Sequence changes in a nanobody against the major tail protein

The starting design was a 115-residue nanobody (VHH) modelled against the major tail protein, possibly a single domain of it. All structures were computed, and the effect of each change was inferred from the predicted interface rather than measured. Residues are numbered sequentially along each chain, without an antibody numbering scheme.

Target: MAKVFNVYKKDGSKVLTEVTSPAKITGLLADKTYPKGEFQVSAIEEGKAESEKVDIPEFKTQALIVDPPVEPSETA

Starting design: EVQLVESGGGLVQAGESLRLSCAASGSIGFPIEMGWYRQPPGKQREGVAAIDFLGSPDYAESVKGRFAISKANAKNTVYLQMNSLRPEDTAVYYCKVDDILNDYWGQGTQVTVSS

Computed backbone of the complex, before any changes:
Amino acid sequence: MAKVFNVYKKDGSKVLTEVTSPAKITGLLADKTYPKGEFQVSAIEEGKAESEKVDIPEFKTQALIVDPPVEPSETA
Amino acid sequence: EVQLVESGGGLVQAGESLRLSCAASGSIGFPIEMGWYRQPPGKQREGVAAIDFLGSPDYAESVKGRFAISKANAKNTVYLQMNSLRPEDTAVYYCKVDDILNDYWGQGTQVTVSS
């Protein structure tokens, strides 16, 4: 029995639509704090109505790590 | 940085019970779903039970009515109560946490059910 999840922004638009777990949010800016309620999640079980939305608490994304040029140092 | 630590595995006789625990150490963001998978000897890993952020459980058909998944509100801990164990429940049991940014796996705990 498939359970799927919706993820919403606070303005009501869907960021993820009916995705199975893991329901990872993508397209986020690196090294950014997102406040509580910026995103909300609901669940849909087969044969049931969509659940109430639950605010995702504040979280911070990881910084983007850009690989340095390694051409000369790798010969050492 | 998140570590999942399973405990509660062991050797038991058929018909007995075990309770598995999986505690997350470190910072988890928001676990959308937590659950248990198992890998029987010589077989592929299979899902056993999961519980979502609302506390709604889901079970594999082979364990419905015998296993119960639950979670502790304050501790980022998921439990699997395994009743009426059978030799075919013998497997390594893995905890999995599906977070909004990352998913994490535990190292596994052995459950062996003798006849």

All three binding loops reached the target. In CDR1, Phe30 lay against target Val41, Ile56 and Pro57, Ile32 met target Phe5 and Ala23, and Glu33 hydrogen-bonded to target Ser21. In CDR2, Phe53 rested among target Phe5, Val41, Ser42, Ala43 and Val54, Asp52 formed a salt bridge with target Lys3, and Ser56 hydrogen-bonded to target Lys3 and Glu45. In CDR3, Asp98 hydrogen-bonded to target Ser21, Ile100 paired its backbone with that of target Ile25, and Leu101 leaned on target Phe59. Each trial was compared with the parent, meaning the best design up to that point.

The first trial was Asp98→Phe in CDR3, and predicted engagement of the target intensified. The aspartate had bonded to target Ser21 and touched Pro22, whereas the ring spread across target Phe5, Thr20, Ser21 and Ala23. Binder Lys96 picked up a hydrogen bond to target Ser21, and binder Ile32 traded target Ala23 for Val41. Covering nonpolar surface while keeping a partner for the serine probably explained the gain. This variant became the parent.

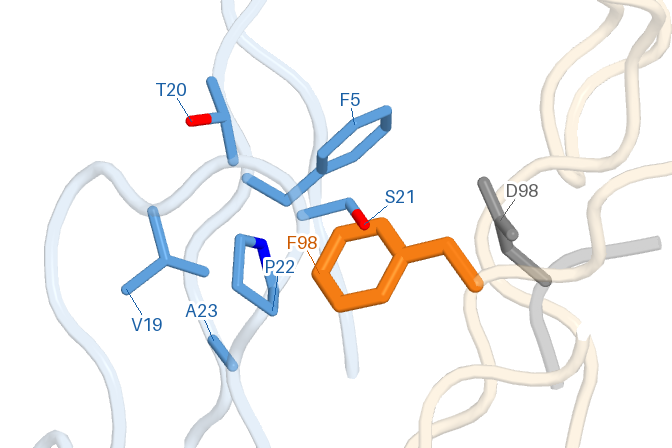
Asp98→Phe near target Phe5, Thr20, Ser21 and Ala23, with the old side chain gray, the new one orange and target residues blue. These views use one predicted model apiece and draw its polar contacts as dashes; the text counts only contacts that most of the models share.

Ile32→Leu + Leu54→Phe + Leu101→Pro, one change in each loop, likely made the binder much looser than the parent. Ile32 had contacted target Phe5 and Val41, Leu54 had grazed target Ala43, Ser51 and Val54, and Leu101 had rested on target Phe59. The variant could not be placed reliably on the target. Proline may have distorted CDR3, but no single change could be blamed.

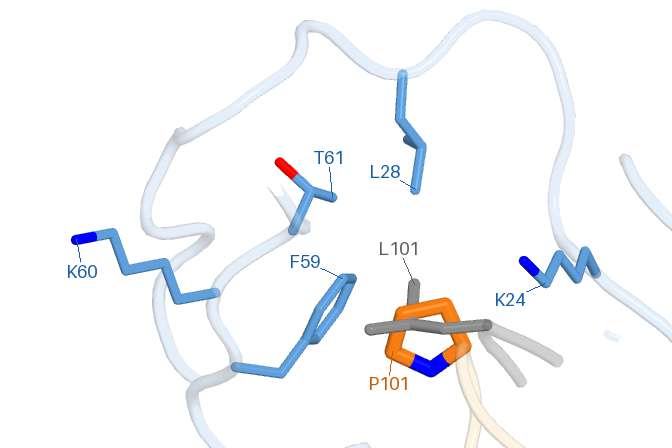
Leu101→Pro with target Lys24, Leu28 and Phe59.

Grafting Phe53→Leu onto the parent greatly loosened its predicted grip. Leucine in this CDR2 position still reached target Phe5, Val41 and Val54, but no longer Ser42 or Ala43. Binder Phe30 also lost target Val41, and the backbone bond between binder Ile100 and target Ile25 disappeared. The broad, flat ring apparently helped seat the other loops too.

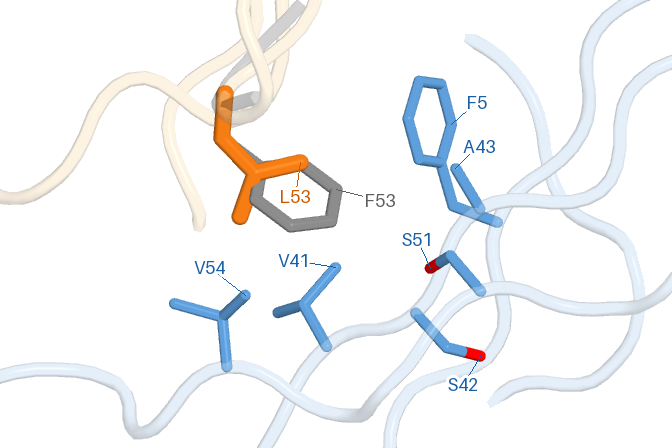
Phe53→Leu with target Phe5, Val41, Ser42, Ala43 and Val54.

The sequence containing Leu101→Ser was predicted to bind more loosely. The small polar side chain left target Phe59 and only skimmed target Lys24. Binder Ile100 gained contact with target Val7 but lost its backbone bond to target Ile25, suggesting that leucine against the aromatic ring had held this part of CDR3 in register.

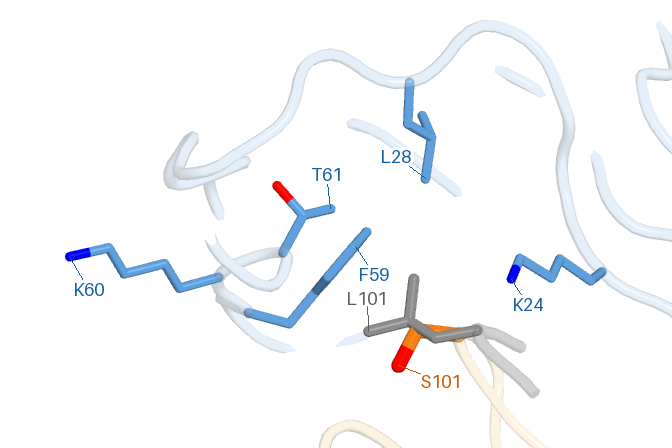
Leu101→Ser with target Lys24, Leu28 and Phe59.

With Ile100→Leu in the sequence, expected affinity was lower. Isoleucine had touched target Ile25, Ile56 and Phe59. Leucine kept the contact and backbone bond with Ile25 but exchanged the others for target Val7, while binder Phe30 came away from target Val41. The two side chains are similar in size, so the different branching may have disturbed the neighbouring packing.

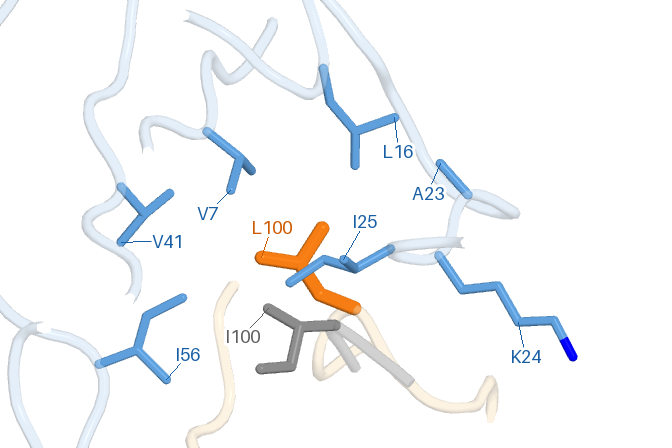
Ile100→Leu with target Val7, Ile25, Val41 and Ile56.

According to the model, Pro31→Ile + Ile100→Ala + Asn102→Gly likely enhanced binding. Position 31 in CDR1 had no lasting target contact before or after, and position 102 in CDR3 stayed at the fringe of target Lys24. Ala100 gave up the isoleucine's side-chain contacts but kept the backbone bond to target Ile25, so a large side chain was evidently dispensable there in this combination. The contacts did not explain the gain, and no change could be credited alone. All three were carried forward.

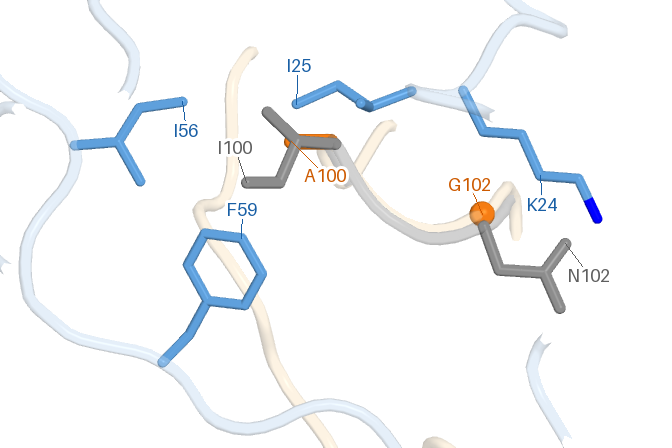
Ile100→Ala and Asn102→Gly with target Lys24, Ile25, Ile56 and Phe59.

Modelled engagement by the Ser56→Asn variant persisted about unchanged. The CDR2 backbone bond to target Lys3 survived, while the serine's side-chain bonds to target Lys3 and Glu45 were lost. Those bonds may have been worth little because water can satisfy the same groups. The parent kept serine.

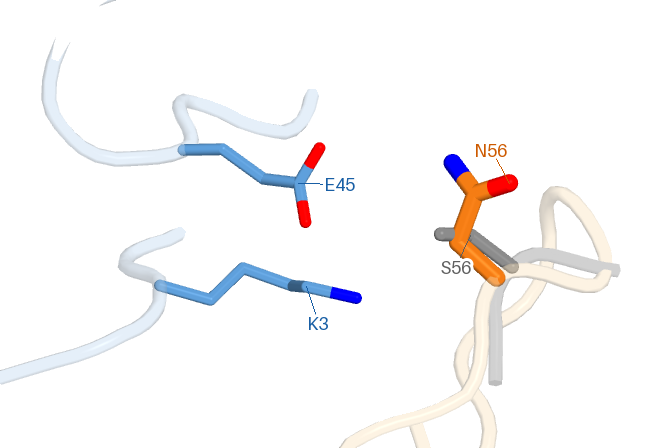
Ser56→Asn with target Lys3 and Glu45.

Phe98→Ile likely made a far looser binder. The ring had covered target Phe5, Thr20, Ser21 and Ala23, and with isoleucine no dependable binding arrangement emerged. Nonpolar character alone seemed insufficient, perhaps because a short, branched side chain could not span that surface.

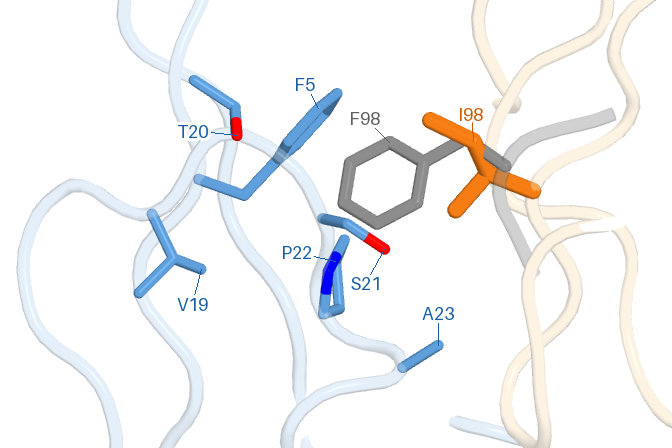
Phe98→Ile with target Phe5, Thr20, Ser21 and Ala23.

Putting Leu101→Asp into the parent sharply weakened its predicted grip. Aspartate lost target Phe59 and only brushed target Lys24 and Gln62, and the backbone bond from binder Ala100 to target Ile25 broke. This echoed the serine result, and a charge beside the aromatic ring was probably an additional cost.

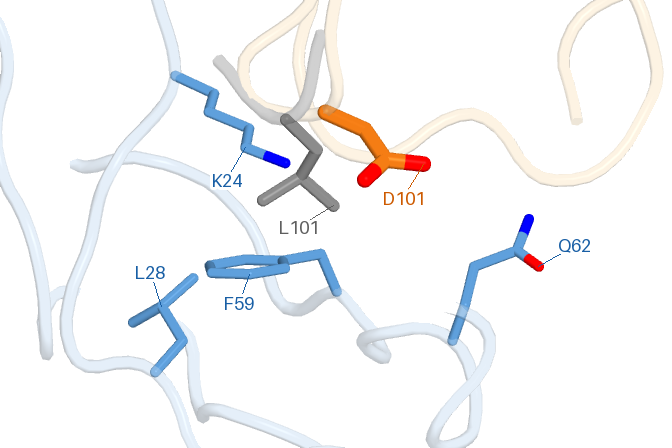
Leu101→Asp with target Lys24, Phe59 and Gln62.

The sequence containing Gly102→Ala was computed to bind much more loosely. A faint contact with target Lys24 vanished, as did a hydrogen bond between binder Ser27 and target Gln62. These losses seemed small for such a drop. Glycine and the original asparagine both tolerate backbone angles that alanine disfavors, so loop shape was a possible cause.

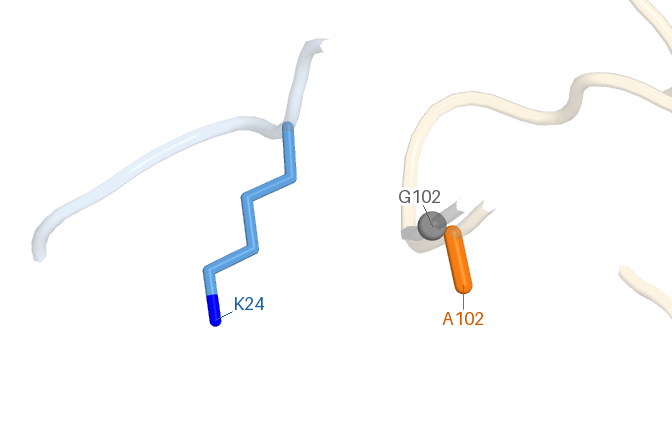
Gly102→Ala with target Lys24.

Once Gly29→Ala was introduced in CDR1, predicted affinity was higher. Glycine had only skirted target Ile56 and Phe59, whereas the added methyl group settled against Phe59, the ring also contacted by binder Leu101. It probably filled a small nonpolar gap. This variant became the parent.

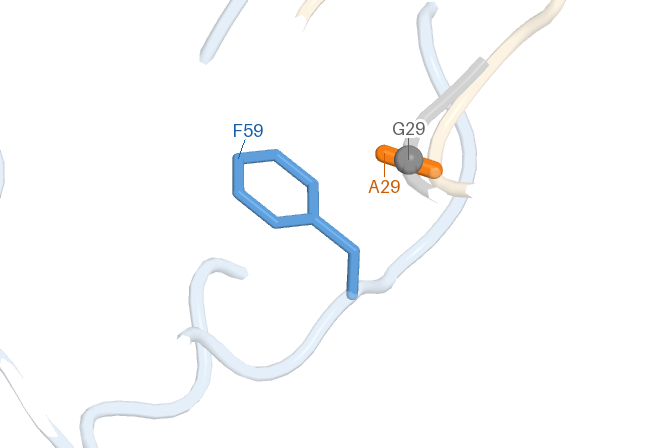
Gly29→Ala with target Phe59.

The model indicated that Ser56→His + Asp58→Glu + Gly102→Lys likely diminished binding greatly. His56 retained the backbone bond to target Lys3 and a bond to target Glu45, but lost the side-chain bond to Lys3. In CDR2, Glu58 largely gave up the aspartate's contact with target Met1, and binder Asp52 now lay near the like charge of target Glu45. Lys102 sat loosely by target Ala23 and the similarly positive Lys24, while binder Asp103 lost its bond to the Ala23 backbone. Repulsion or an altered CDR3 shape could have contributed, but the effects were inseparable.

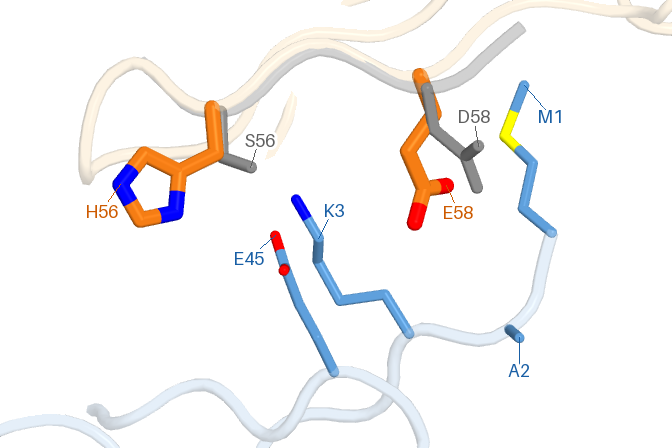
Ser56→His and Asp58→Glu with target Met1, Ala2, Lys3 and Glu45.

With Phe30→Leu + Phe53→Trp + Phe98→Ala, predicted engagement waned severely, and the binder had no trustworthy placement. The three rings had covered the nonpolar surface around target Phe5, Val41 and Ile56. Two positions shrank while the third grew, so both gaps and crowding were plausible, without evidence for either alone.

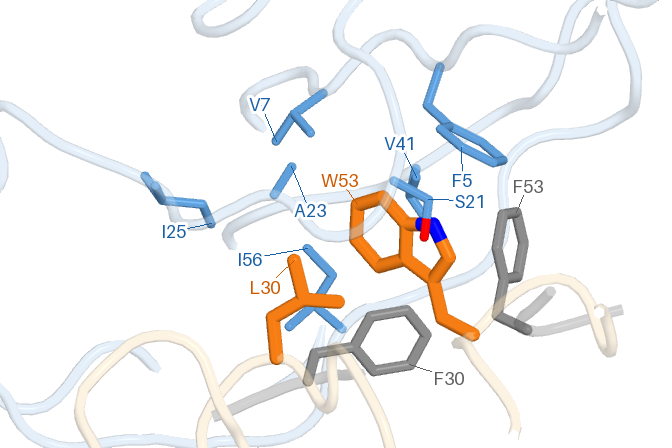
Phe53→Trp and Phe30→Leu with target Phe5, Val41 and Ile56.

Ala50→Gly + Phe53→Glu + Leu54→Arg, all in CDR2, likely made the binder much looser. The model again found no convincing complex. Ala50 had been marginal at target Met1, as had Leu54 near target Ala43, Ser51 and Val54. A charge replacing the ring between target Phe5 and Val41 was the main suspect, although it was not tested alone.

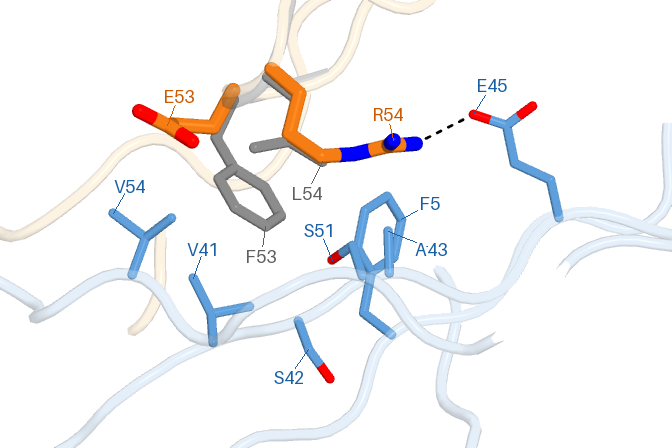
Phe53→Glu and Leu54→Arg with target Phe5, Val41, Ala43 and Val54.

Grafting Phe98→Gln onto the parent greatly loosened its modelled grip and left the binding position uncertain. A flexible amide presumably could not replace the ring against target Phe5 and Ala23. Together with aspartate and isoleucine, this pointed to a preference for an aromatic face.

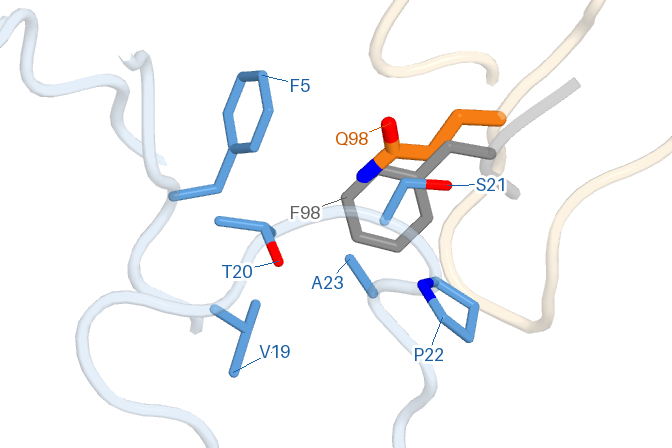
Phe98→Gln with target Phe5, Thr20, Ser21 and Ala23.

The sequence containing Phe53→Tyr was predicted to bind more loosely. Tyrosine kept the ring's contacts and added hydrogen bonds to the backbone of target Val41 and Ala43, while binder Asp58 lost target Met1. The new bonds may not have repaid the cost of stripping water from the hydroxyl and fitting it in. The decline was milder than with leucine, consistent with the ring's importance.

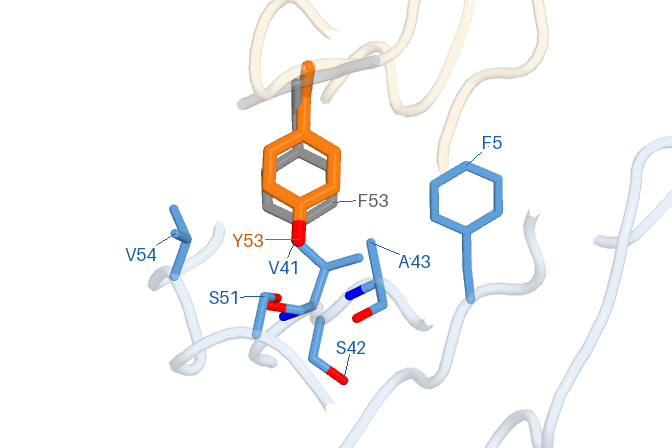
Phe53→Tyr with target Phe5, Val41, Ser42, Ala43 and Val54.

With Asp103→Tyr in CDR3, expected affinity was far lower, and no reliable complex was obtained. Aspartate had touched target Pro22 and hydrogen-bonded to target Ser21 and the backbone of Ala23. A bulky ring probably could not reproduce the geometry of that compact carboxylate.

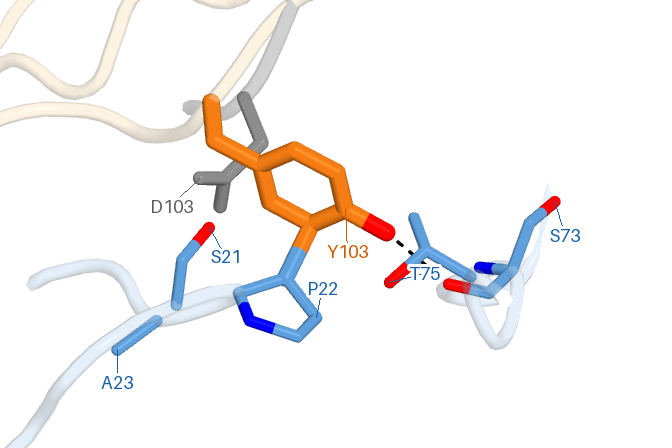
Asp103→Tyr with target Ser21, Pro22 and Ala23.

The best design overall was the parent established by Gly29→Ala, carrying Gly29→Ala + Pro31→Ile + Asp98→Phe + Ile100→Ala + Asn102→Gly. It was predicted to bind far better than the starting design, with a confidently modelled interface.

Final design: EVQLVESGGGLVQAGESLRLSCAASGSIAFIIEMGWYRQPPGKQREGVAAIDFLGSPDYAESVKGRFAISKANAKNTVYLQMNSLRPEDTAVYYCKVFDALGDYWGQGTQVTVSS

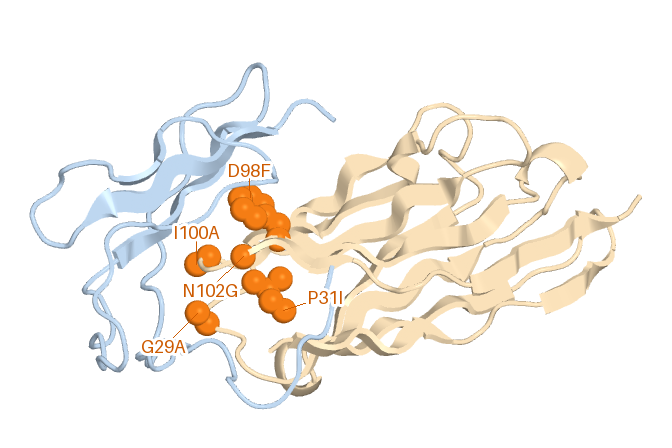
The whole final complex, with the target pale blue, the binder pale orange and side chains that differ from the start as orange spheres.

For this target, the predictions favored phenylalanine at binder positions 53 and 98, both meeting target Phe5, with Phe30 and Ile32 extending the nonpolar cover over target Val41. At target Phe59 they favored a small methyl group from Ala29 and a larger aliphatic side chain from Leu101. Position 100 could be as small as alanine, with its backbone paired to target Ile25, and glycine suited position 102. Among the polar contacts, they favored keeping Asp103 at the target's Ser21–Ala23 loop, while position 56 accepted serine or asparagine. The Asp52 salt bridge to target Lys3 remained but was never changed directly. The predictions argued against aliphatic or polar substitutes for the rings at 53 and 98, an added hydroxyl at 53, leucine at 100, polar or charged residues at 101, alanine at 102 and tyrosine at 103.